The binder covers a largely helical surface of a DUF2513 domain-containing protein from Flavobacteriales. One helix presents acidic side chains alongside leucines and a histidine, neighbouring helices add nonpolar and charged residues, and strands contribute aromatic rings. The binder is a nanobody (VHH), and both chains are numbered sequentially, without an antibody numbering scheme. All structures and outcomes described here come from computation, not from laboratory measurement.

Target sequence: MENLNKKWDALIKKLEKQFDDEMTLKGILYLIGIQELNFESYRFSREEKLDVLHVATCKVLCSFGYYKFDSIDEDGWPHFTELKAVKNLTENQQGLLMQEAILKYLA

Starting nanobody, which serves as the initial lead: EVQLLESGGGLVQPGGSLRLSCAASGFTFRKSAMSWVRQAPGKGPEWVSGIMARTGAIYYARSVEGRFTISRDNSKNTLYLQMNSLRAEDTAVYYCAKISHWLYFDSVSAVDHRGQGTLVTVSS

Predicted starting complex, target first:
């Protein structure tokens, strides 16, 4: 727990320096989602950005046993199968899980 | 103008079934994540189920899992909730809602717009 906070803060500082901009968990997930989608154009509507963030969330949680990659549909969007429920965690626990998953994904 | 119109509510006995519909207009339905939220008399709103637009992921509240089925028909701009094995505690006004928040898809705070609601009463 203590170690997680230090690792997360270090990641944020590194990314803020690299991109010369403020970095949030949502912003990092969006970048991960764009990378995972690998589309030539990344002009998403506000509504579609929710799906981009969802792809990133599922992807980083795969190694934690919450999701399994299933398939890519005709439009190029990946689909995941939920293996265990994130909703059984509190919002605080979900936030900590996401930080840990992102740190592992980017390591 | 976002417009959501719920229908299909009514009075049903415990163990019965109902199918709710939500007609959507004024936005690109096929690209929008959607949810059902309910509010029992004298209680705060409760998230029931959600469906993502592009990934197709479906989520349920623990209290309804195995009994309710969310679905959508993008050709008719319509969201559905099939409710089976209804219980007295399912009595509520049910709202169709457009999701606007990304992280907590299973939260009422993720809702951007909702309709007028349709009343479901489960009673002997």
């Amino acid at each position: 727990m203590e170690n997680l906070n230090k690792k997360w803060d270090a990641l944020i500082k590194k990314l803020e320096k690299q991109f010369d901009d403020e970095m949030t968990l949502k912003g990092i997930l969006y970048l991960i989602g764009i990378q995972e989608l690998n589309f030539e154009s990344y002009r998403f509507s506000r509504e579609e950005k929710l799906d981009v963030l969802h792809v990133a969330t599922c992807k980083v949680l795969c190694s934690f046993g919450y999701y399994k990659f299933d398939s890519i549909d005709e439009d190029g969007w990946p689909h995941f199968t939920e293996l265990k429920a994130v909703k059984n965690l509190t919002e605080n626990q979900q936030g900590l899980l996401m930080q840990e998953a992102i740190l592992k994904y980017l390591a | 103008e976002v417009q959501l119109l719920e229908s299909g509510g009514g009075l049903v006995q415990p163990g019965g079934s109902l199918r709710l519909s939500c007609a959507a207009s004024g936005f690109t339905f096929r690209k929008s994540a959607m949810s059902w939220v309910r509010q029992a008399p004298g209680k705060g709103p409760e998230w029931v189920s959600g469906i993502m637009a592009r990934t197709g992921a479906i989520y349920y509240a623990r209290s309804v899992e195995g009994r309710f089925t969310i679905s959508r028909d993008n050709s008719k701009n319509t969201l559905y909730l099939q409710m089976n094995s209804l219980r007295a505690e399912d009595t509520a006004v049910y709202y169709c809602a457009k999701i606007s928040h990304w992280l907590y898809f299973d939260s009422v705070s993720a809702v951007d717009h909702r309709g007028q609601g349709t009343l479901v009463t489960v009673s002997s």

Variant 1 changes the binder's arginine 54 to tyrosine, threonine 55 to lysine and aspartate 106 to tyrosine. In CDR2, Arg54 forms salt bridges with target Glu48 and Asp75, and Thr55 hydrogen-bonds to Asp51, His54 and His79; Asp106 in CDR3 only grazes target Lys87. Computed binding goes down sharply, and the starting design is kept. No reliable pose emerges. Lost charge pairing and crowding are plausible causes, but the three effects cannot be separated.

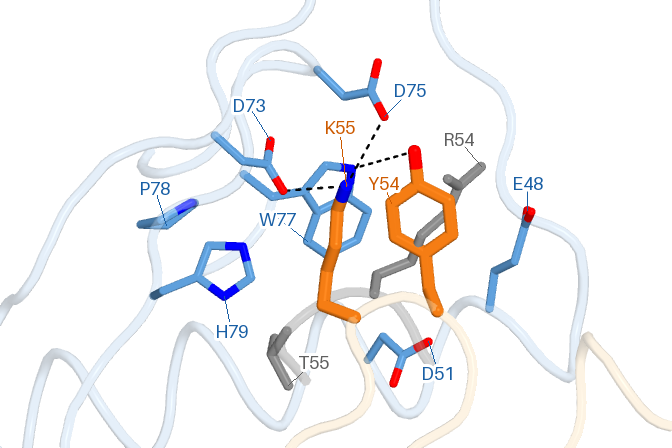
Arginine 54 to tyrosine and threonine 55 to lysine near target Glu48, Asp51, Asp75 and His79, with old side chains gray, new ones orange and target residues blue. Here and below, any dashes link polar atoms that lie close in one sampled model; some don't hold up in repeat predictions, and the text doesn't count them.

Variant 2 changes aspartate 112 to glutamate, at a CDR3 position with no consistent target contact. It is expected to be a stronger binder and becomes the current lead. Glu112 forms a salt bridge with target Arg46, probably because the extra methylene supplies the reach. This appears to outweigh the loss of some polar contacts at binder Arg54 and Thr55.

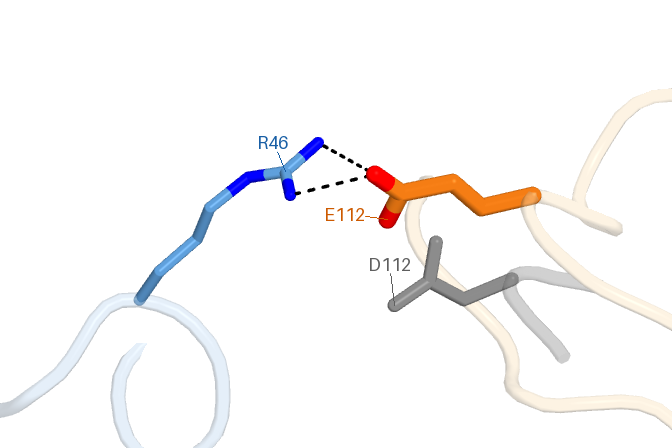
Aspartate 112 to glutamate, with target Arg46.

Variant 3 changes tryptophan 102 to lysine in CDR3, where the indole rests against target Leu25 and Leu29. The substitution is predicted to diminish binding and is dropped. Lys102 finds no lasting contact, which suggests that a flexible, charged chain cannot replace a broad ring on this nonpolar patch.

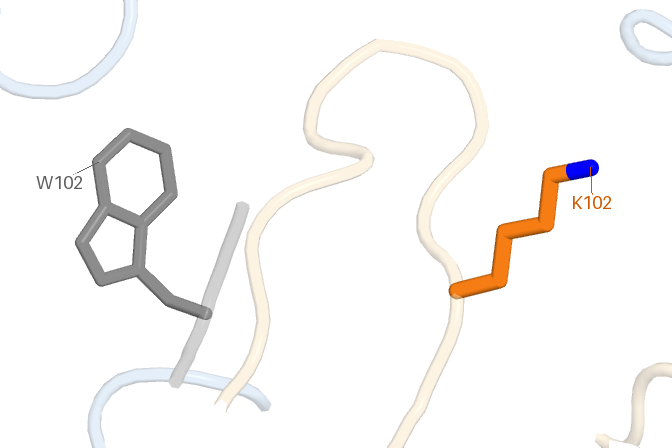
Tryptophan 102 to lysine, with the old binder superimposed on the new pose and no target residue near enough to draw.

Variant 4 changes tyrosine 104 to tryptophan, also in CDR3. The tyrosine lightly brushes target Glu91 and Gln94. Computed binding is essentially unchanged, so Tyr104 stays. Trp104 makes only marginal contact with target His54, and the larger ring seems to be tolerated without adding useful packing.

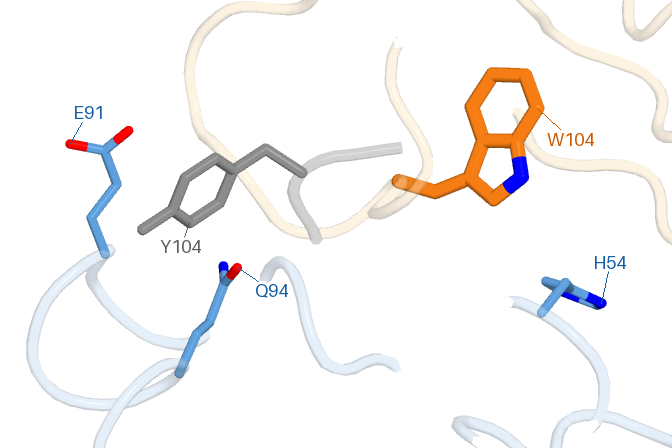
Tyrosine 104 to tryptophan, with target His54, Glu91 and Gln94.

Variant 5 changes methionine 52 to asparagine. This CDR2 methionine lies against target Leu50, Asp51 and His54. The result is expected to be a much weaker binder and is set aside. The complex cannot be modelled with confidence; a short polar amide probably fails to cover the helix face that methionine occupies.

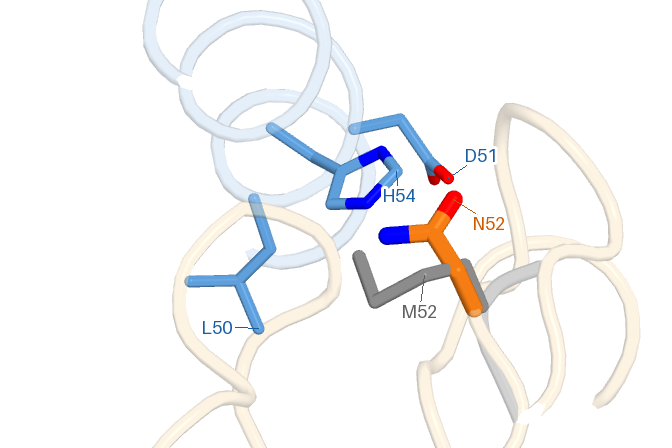
Methionine 52 to asparagine, superimposed on the earlier design's pose, with target Leu50, Asp51 and His54.

Variant 6 combines lysine 31 to histidine with threonine 55 to phenylalanine. Lys31 in CDR1 forms a salt bridge with target Glu48, while Thr55 sits loosely among Asp51, His54, Trp77, Pro78 and His79. The pair is predicted to diminish binding greatly and is not kept. The pose is uncertain. A phenyl ring may be too large for the space around position 55, although neither substitution is tested alone.

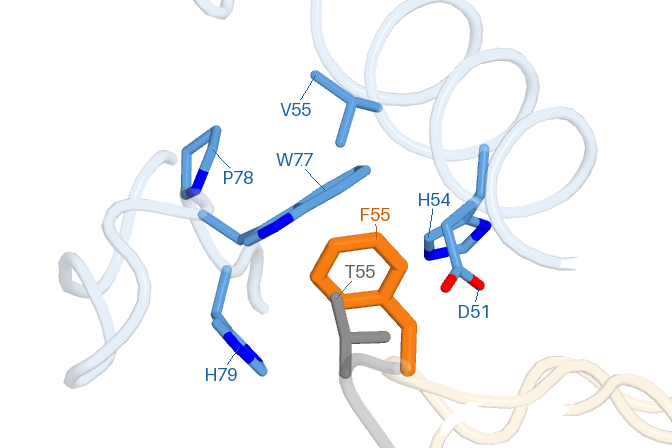
Threonine 55 to phenylalanine, with target Asp51, His54, Trp77, Pro78 and His79.

Variant 7 changes methionine 52 to phenylalanine and tyrosine 104 to phenylalanine. Met52 covers target Leu50, Asp51 and His54, and Tyr104 skims Glu91 and Gln94. Computed binding goes up, making this the current lead. Phe52 keeps the methionine's partners, and Phe104 settles against target Gln94. A rigid ring may cover the helix more effectively at position 52, but either substitution could account for the gain.

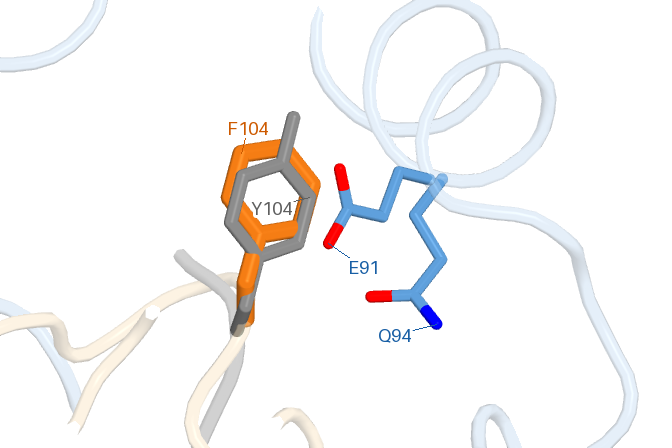
Tyrosine 104 to phenylalanine, with target Glu91 and Gln94.

Variant 8 changes tyrosine 59 to proline. This CDR2 tyrosine hydrogen-bonds to target His54 and Tyr67 and leans on His54 and Glu82. A far weaker binder is expected, and the current lead stands. No dependable pose is obtained. Proline offers neither the aromatic ring nor the hydroxyl, and it may also distort the binder's backbone.

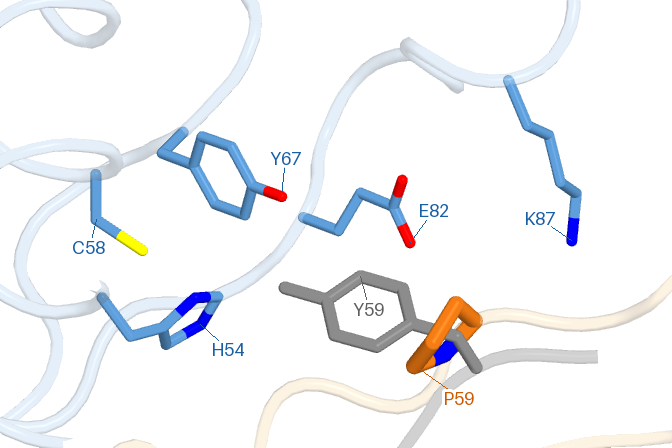
Tyrosine 59 to proline, with target His54, Tyr67 and Glu82.

Variant 9 changes alanine 53 to serine, where the binder's backbone hydrogen-bonds to target Asp51. Computed binding goes down, so alanine is retained. Ser53 keeps that bond and adds one from its hydroxyl, but binder Thr55 loses a hydrogen bond to the same aspartate. The two hydroxyls may be competing for one carboxylate.

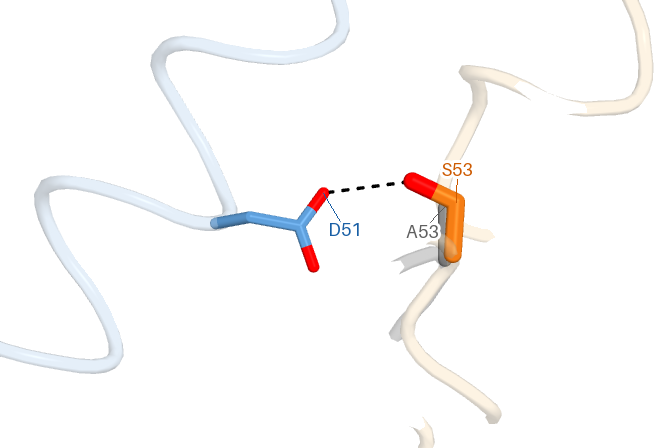
Alanine 53 to serine, with target Asp51.

Variant 10 changes alanine 53 to glycine, again at the backbone contact with target Asp51. Predicted binding stays about level, and the current lead is unchanged. Gly53 only just reaches Asp51, while binder Lys31 gains a salt bridge and binder Glu65 loses one. The methyl group appears to be dispensable.

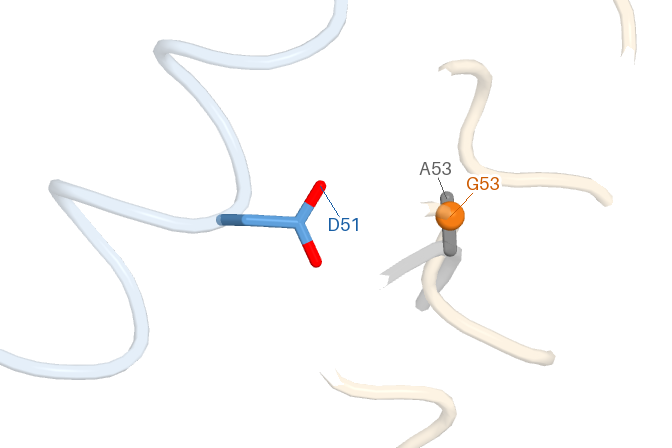
Alanine 53 to glycine, with target Asp51.

Variant 11 changes arginine 54 to tyrosine, tyrosine 59 to valine and leucine 103 to valine. Arg54 pairs with target Glu48 and lies along Asp51 and Trp77, Tyr59 engages His54, Tyr67 and Glu82, and Leu103 has no regular partner. Together they are predicted to diminish binding severely, and none is kept. Without a trustworthy pose the cause is unclear, though replacing two well-connected CDR2 residues is a likely one.

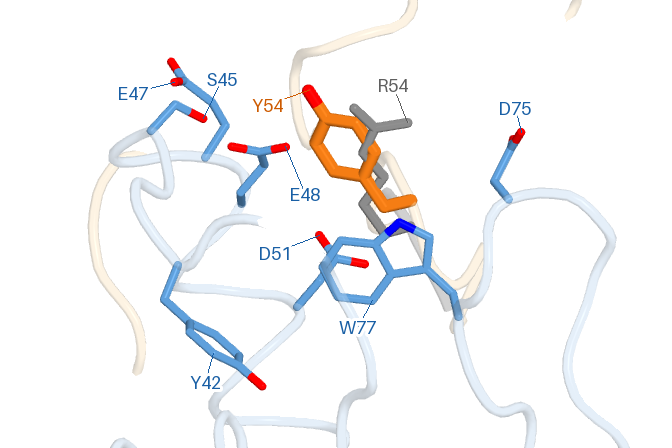
Arginine 54 to tyrosine, with target Glu48, Asp51, Asp75 and Trp77.

Variant 12 changes phenylalanine 104 to lysine, replacing a ring that rests on target Gln94. Computed binding goes down steeply, and Phe104 remains. The variant cannot be placed reliably. Although the target's acidic Glu91 is nearby, this position seems to need an aromatic surface more than a complementary charge.

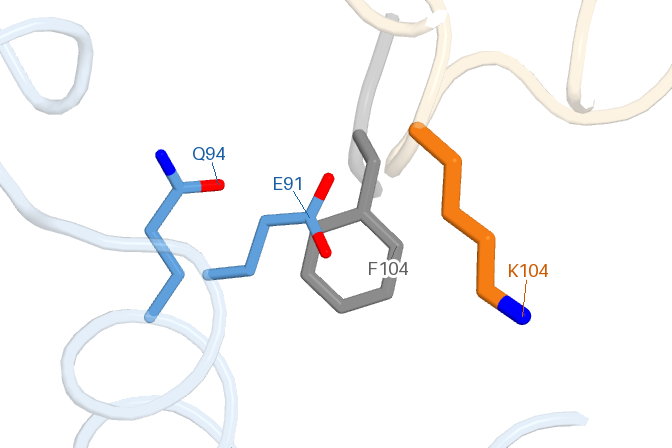
Phenylalanine 104 to lysine, superimposed on the earlier design's pose, with target Glu91 and Gln94.

Variant 13 changes serine 32 to valine, tyrosine 59 to phenylalanine and serine 100 to arginine. Ser32 contacts target Glu47, Tyr59 hydrogen-bonds to His54 and Tyr67, and Ser100 grazes Leu50. This is expected to be a much weaker binder and is discarded. No convincing pose results. Losing the tyrosine hydroxyl could be responsible, as could added bulk at either serine.

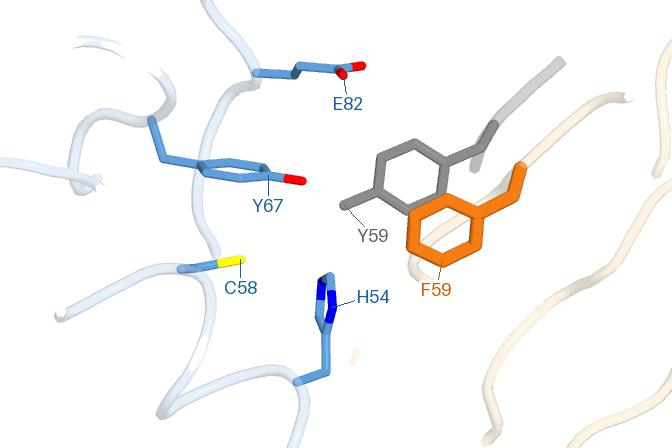
Tyrosine 59 to phenylalanine, with target His54, Cys58, Tyr67 and Glu82.

Variant 14 changes lysine 31 to aspartate and returns glutamate 112 to aspartate. In the current lead, Lys31 lies against target Glu48 without a salt bridge, and Glu112 pairs with Arg46. Computed binding hardly moves, and the pair is not adopted. Asp31 hydrogen-bonds to target Ser45 but sits near the like-charged Glu48, while Asp112 scarcely reaches Arg46. A gain at one site may cancel a loss at the other.

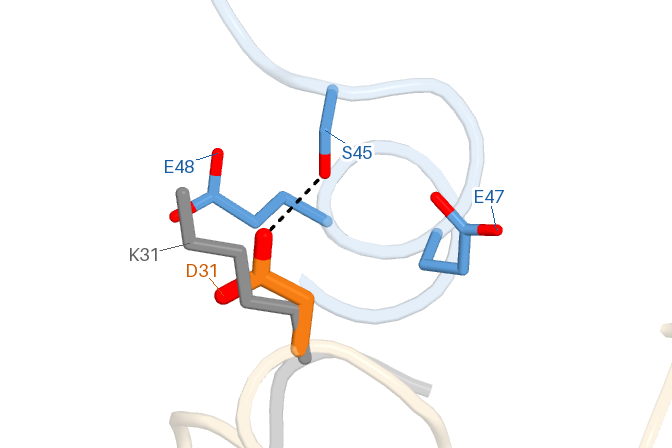
Lysine 31 to aspartate, with target Ser45, Glu47 and Glu48.

Variant 15 changes leucine 103 to methionine and aspartate 106 to glutamine. Leu103 has no persistent contact, and Asp106 brushes target Lys87 and Gln94. Binding is predicted to be much the same, so neither is carried forward. Met103 skims target Gln94 and Gly95, and Gln106 rests against Lys87; these contacts are probably too peripheral to matter much.

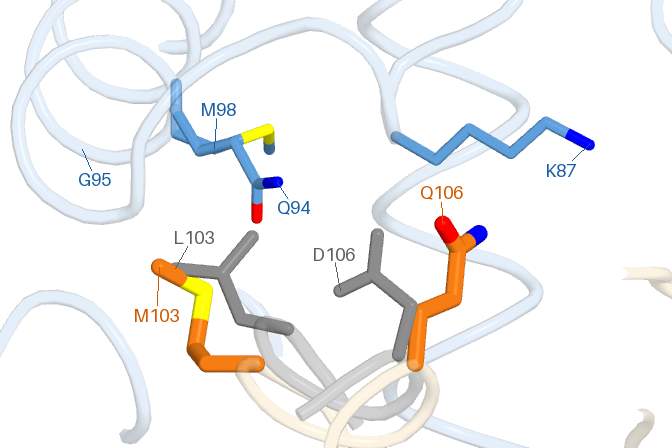
Aspartate 106 to glutamine and leucine 103 to methionine, with target Lys87, Gln94, Gly95 and Met98.

Variant 16 changes lysine 31 to aspartate alone, at the contact with target Glu48. It is predicted to boost binding and becomes the current lead. Asp31 again hydrogen-bonds to target Ser45, which apparently outweighs repulsion from Glu48. Because this design differs from variant 14 only in keeping Glu112, the comparison also supports the value of the salt bridge to target Arg46.

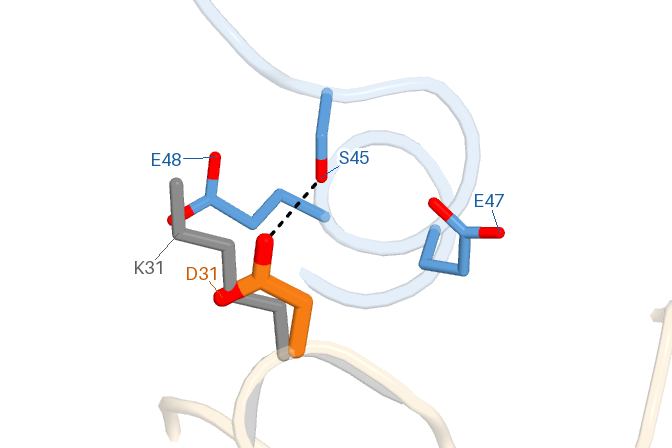
Lysine 31 to aspartate, beside target Ser45, Glu47 and Glu48.

Variant 17 changes alanine 33 to leucine, alanine 53 to glycine and phenylalanine 104 to tyrosine. Ala33 in CDR1 just reaches target Leu50, the Ala53 backbone bonds to Asp51, and Phe104 lies against Glu91 and Gln94. Computed binding goes up greatly, and all three enter the current lead. Leu33 packs against target Leu50, and Tyr104 adds a hydrogen bond to the Glu91 backbone. Gly53 has little contact, but nearby binder Thr55 now packs against target Asp51 and Trp77. Better nonpolar filling and the added bond plausibly both help. Glycine alone is neutral in variant 10, but no individual contribution is isolated here.

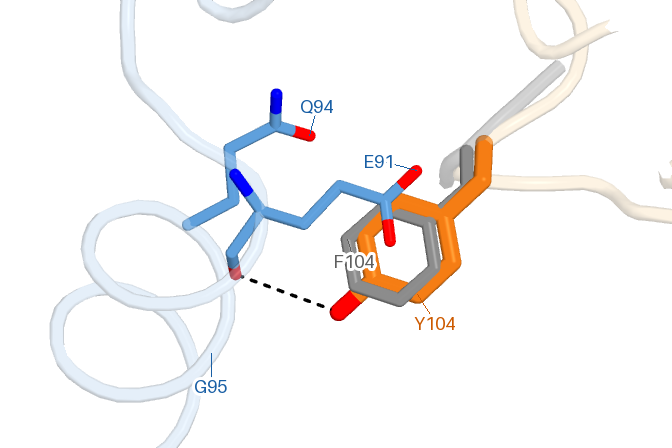
Phenylalanine 104 to tyrosine, with target Glu91, Gln94 and Gly95.

Variant 18 changes tyrosine 59 to leucine and tyrosine 104 to lysine. Tyr59 engages target His54, Tyr67 and Glu82, and Tyr104 engages Glu91 and Gln94. The variant is expected to be a far weaker binder and is not retained. Leu59 holds no stable contact, and Lys104 merely grazes Glu91. Lost ring packing and hydrogen bonding at both sites is the likely explanation.

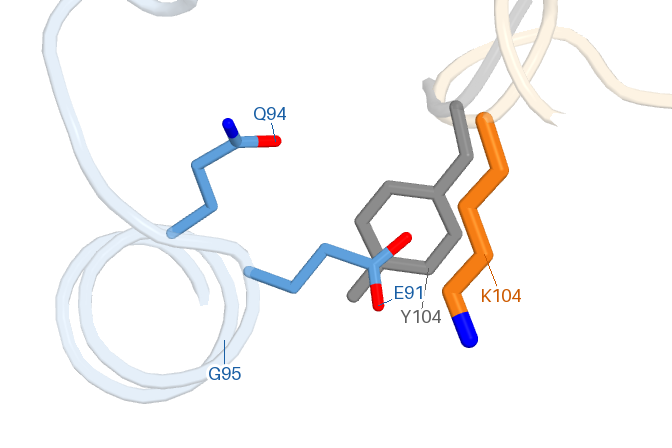
Tyrosine 104 to lysine, with target Glu91, Gln94 and Gly95.

The best design overall is variant 17, which has a confidently modelled interface and is expected to be a much stronger binder than the starting nanobody. It carries Asp31, Leu33, Phe52, Gly53 and Glu112, with position 104 back at its original tyrosine.

Final sequence: EVQLLESGGGLVQPGGSLRLSCAASGFTFRDSLMSWVRQAPGKGPEWVSGIFGRTGAIYYARSVEGRFTISRDNSKNTLYLQMNSLRAEDTAVYYCAKISHWLYFDSVSAVEHRGQGTLVTVSS

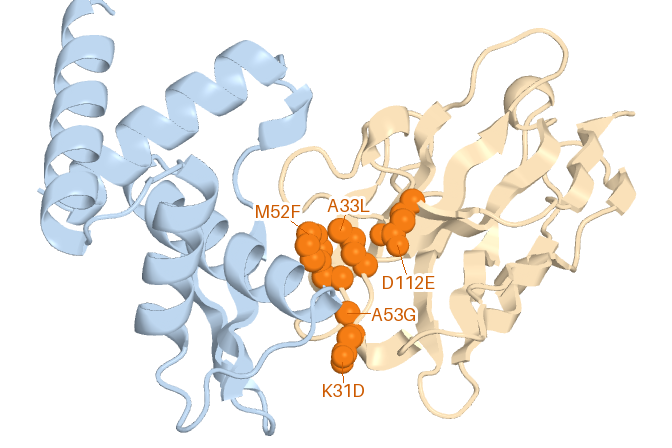
The whole final complex, with the target pale blue, the binder pale orange and side chains that differ from the start as orange spheres.

The predictions favor a binder that covers the target helix around Leu50, Asp51 and His54 with nonpolar side chains, here Leu33 and Phe52, next to a small alanine or glycine at position 53. They favor keeping Arg54 against target Glu48, Thr55 against Asp51 and Trp77, and Tyr59 bonded to His54 and Tyr67, although the evidence for these three comes mostly from combined substitutions. In CDR3, they favor tryptophan at 102 on the target's leucine-rich patch and an aromatic ring at 104 against Glu91 and Gln94. Acidic residues help where they reach a partner: aspartate at 31 for target Ser45, and the longer glutamate at 112 for target Arg46. The predictions disfavor asparagine at binder position 52, serine at 53, proline at 59 and lysine at 102 or 104, as well as every tested combination that replaces Arg54, Thr55 or Tyr59.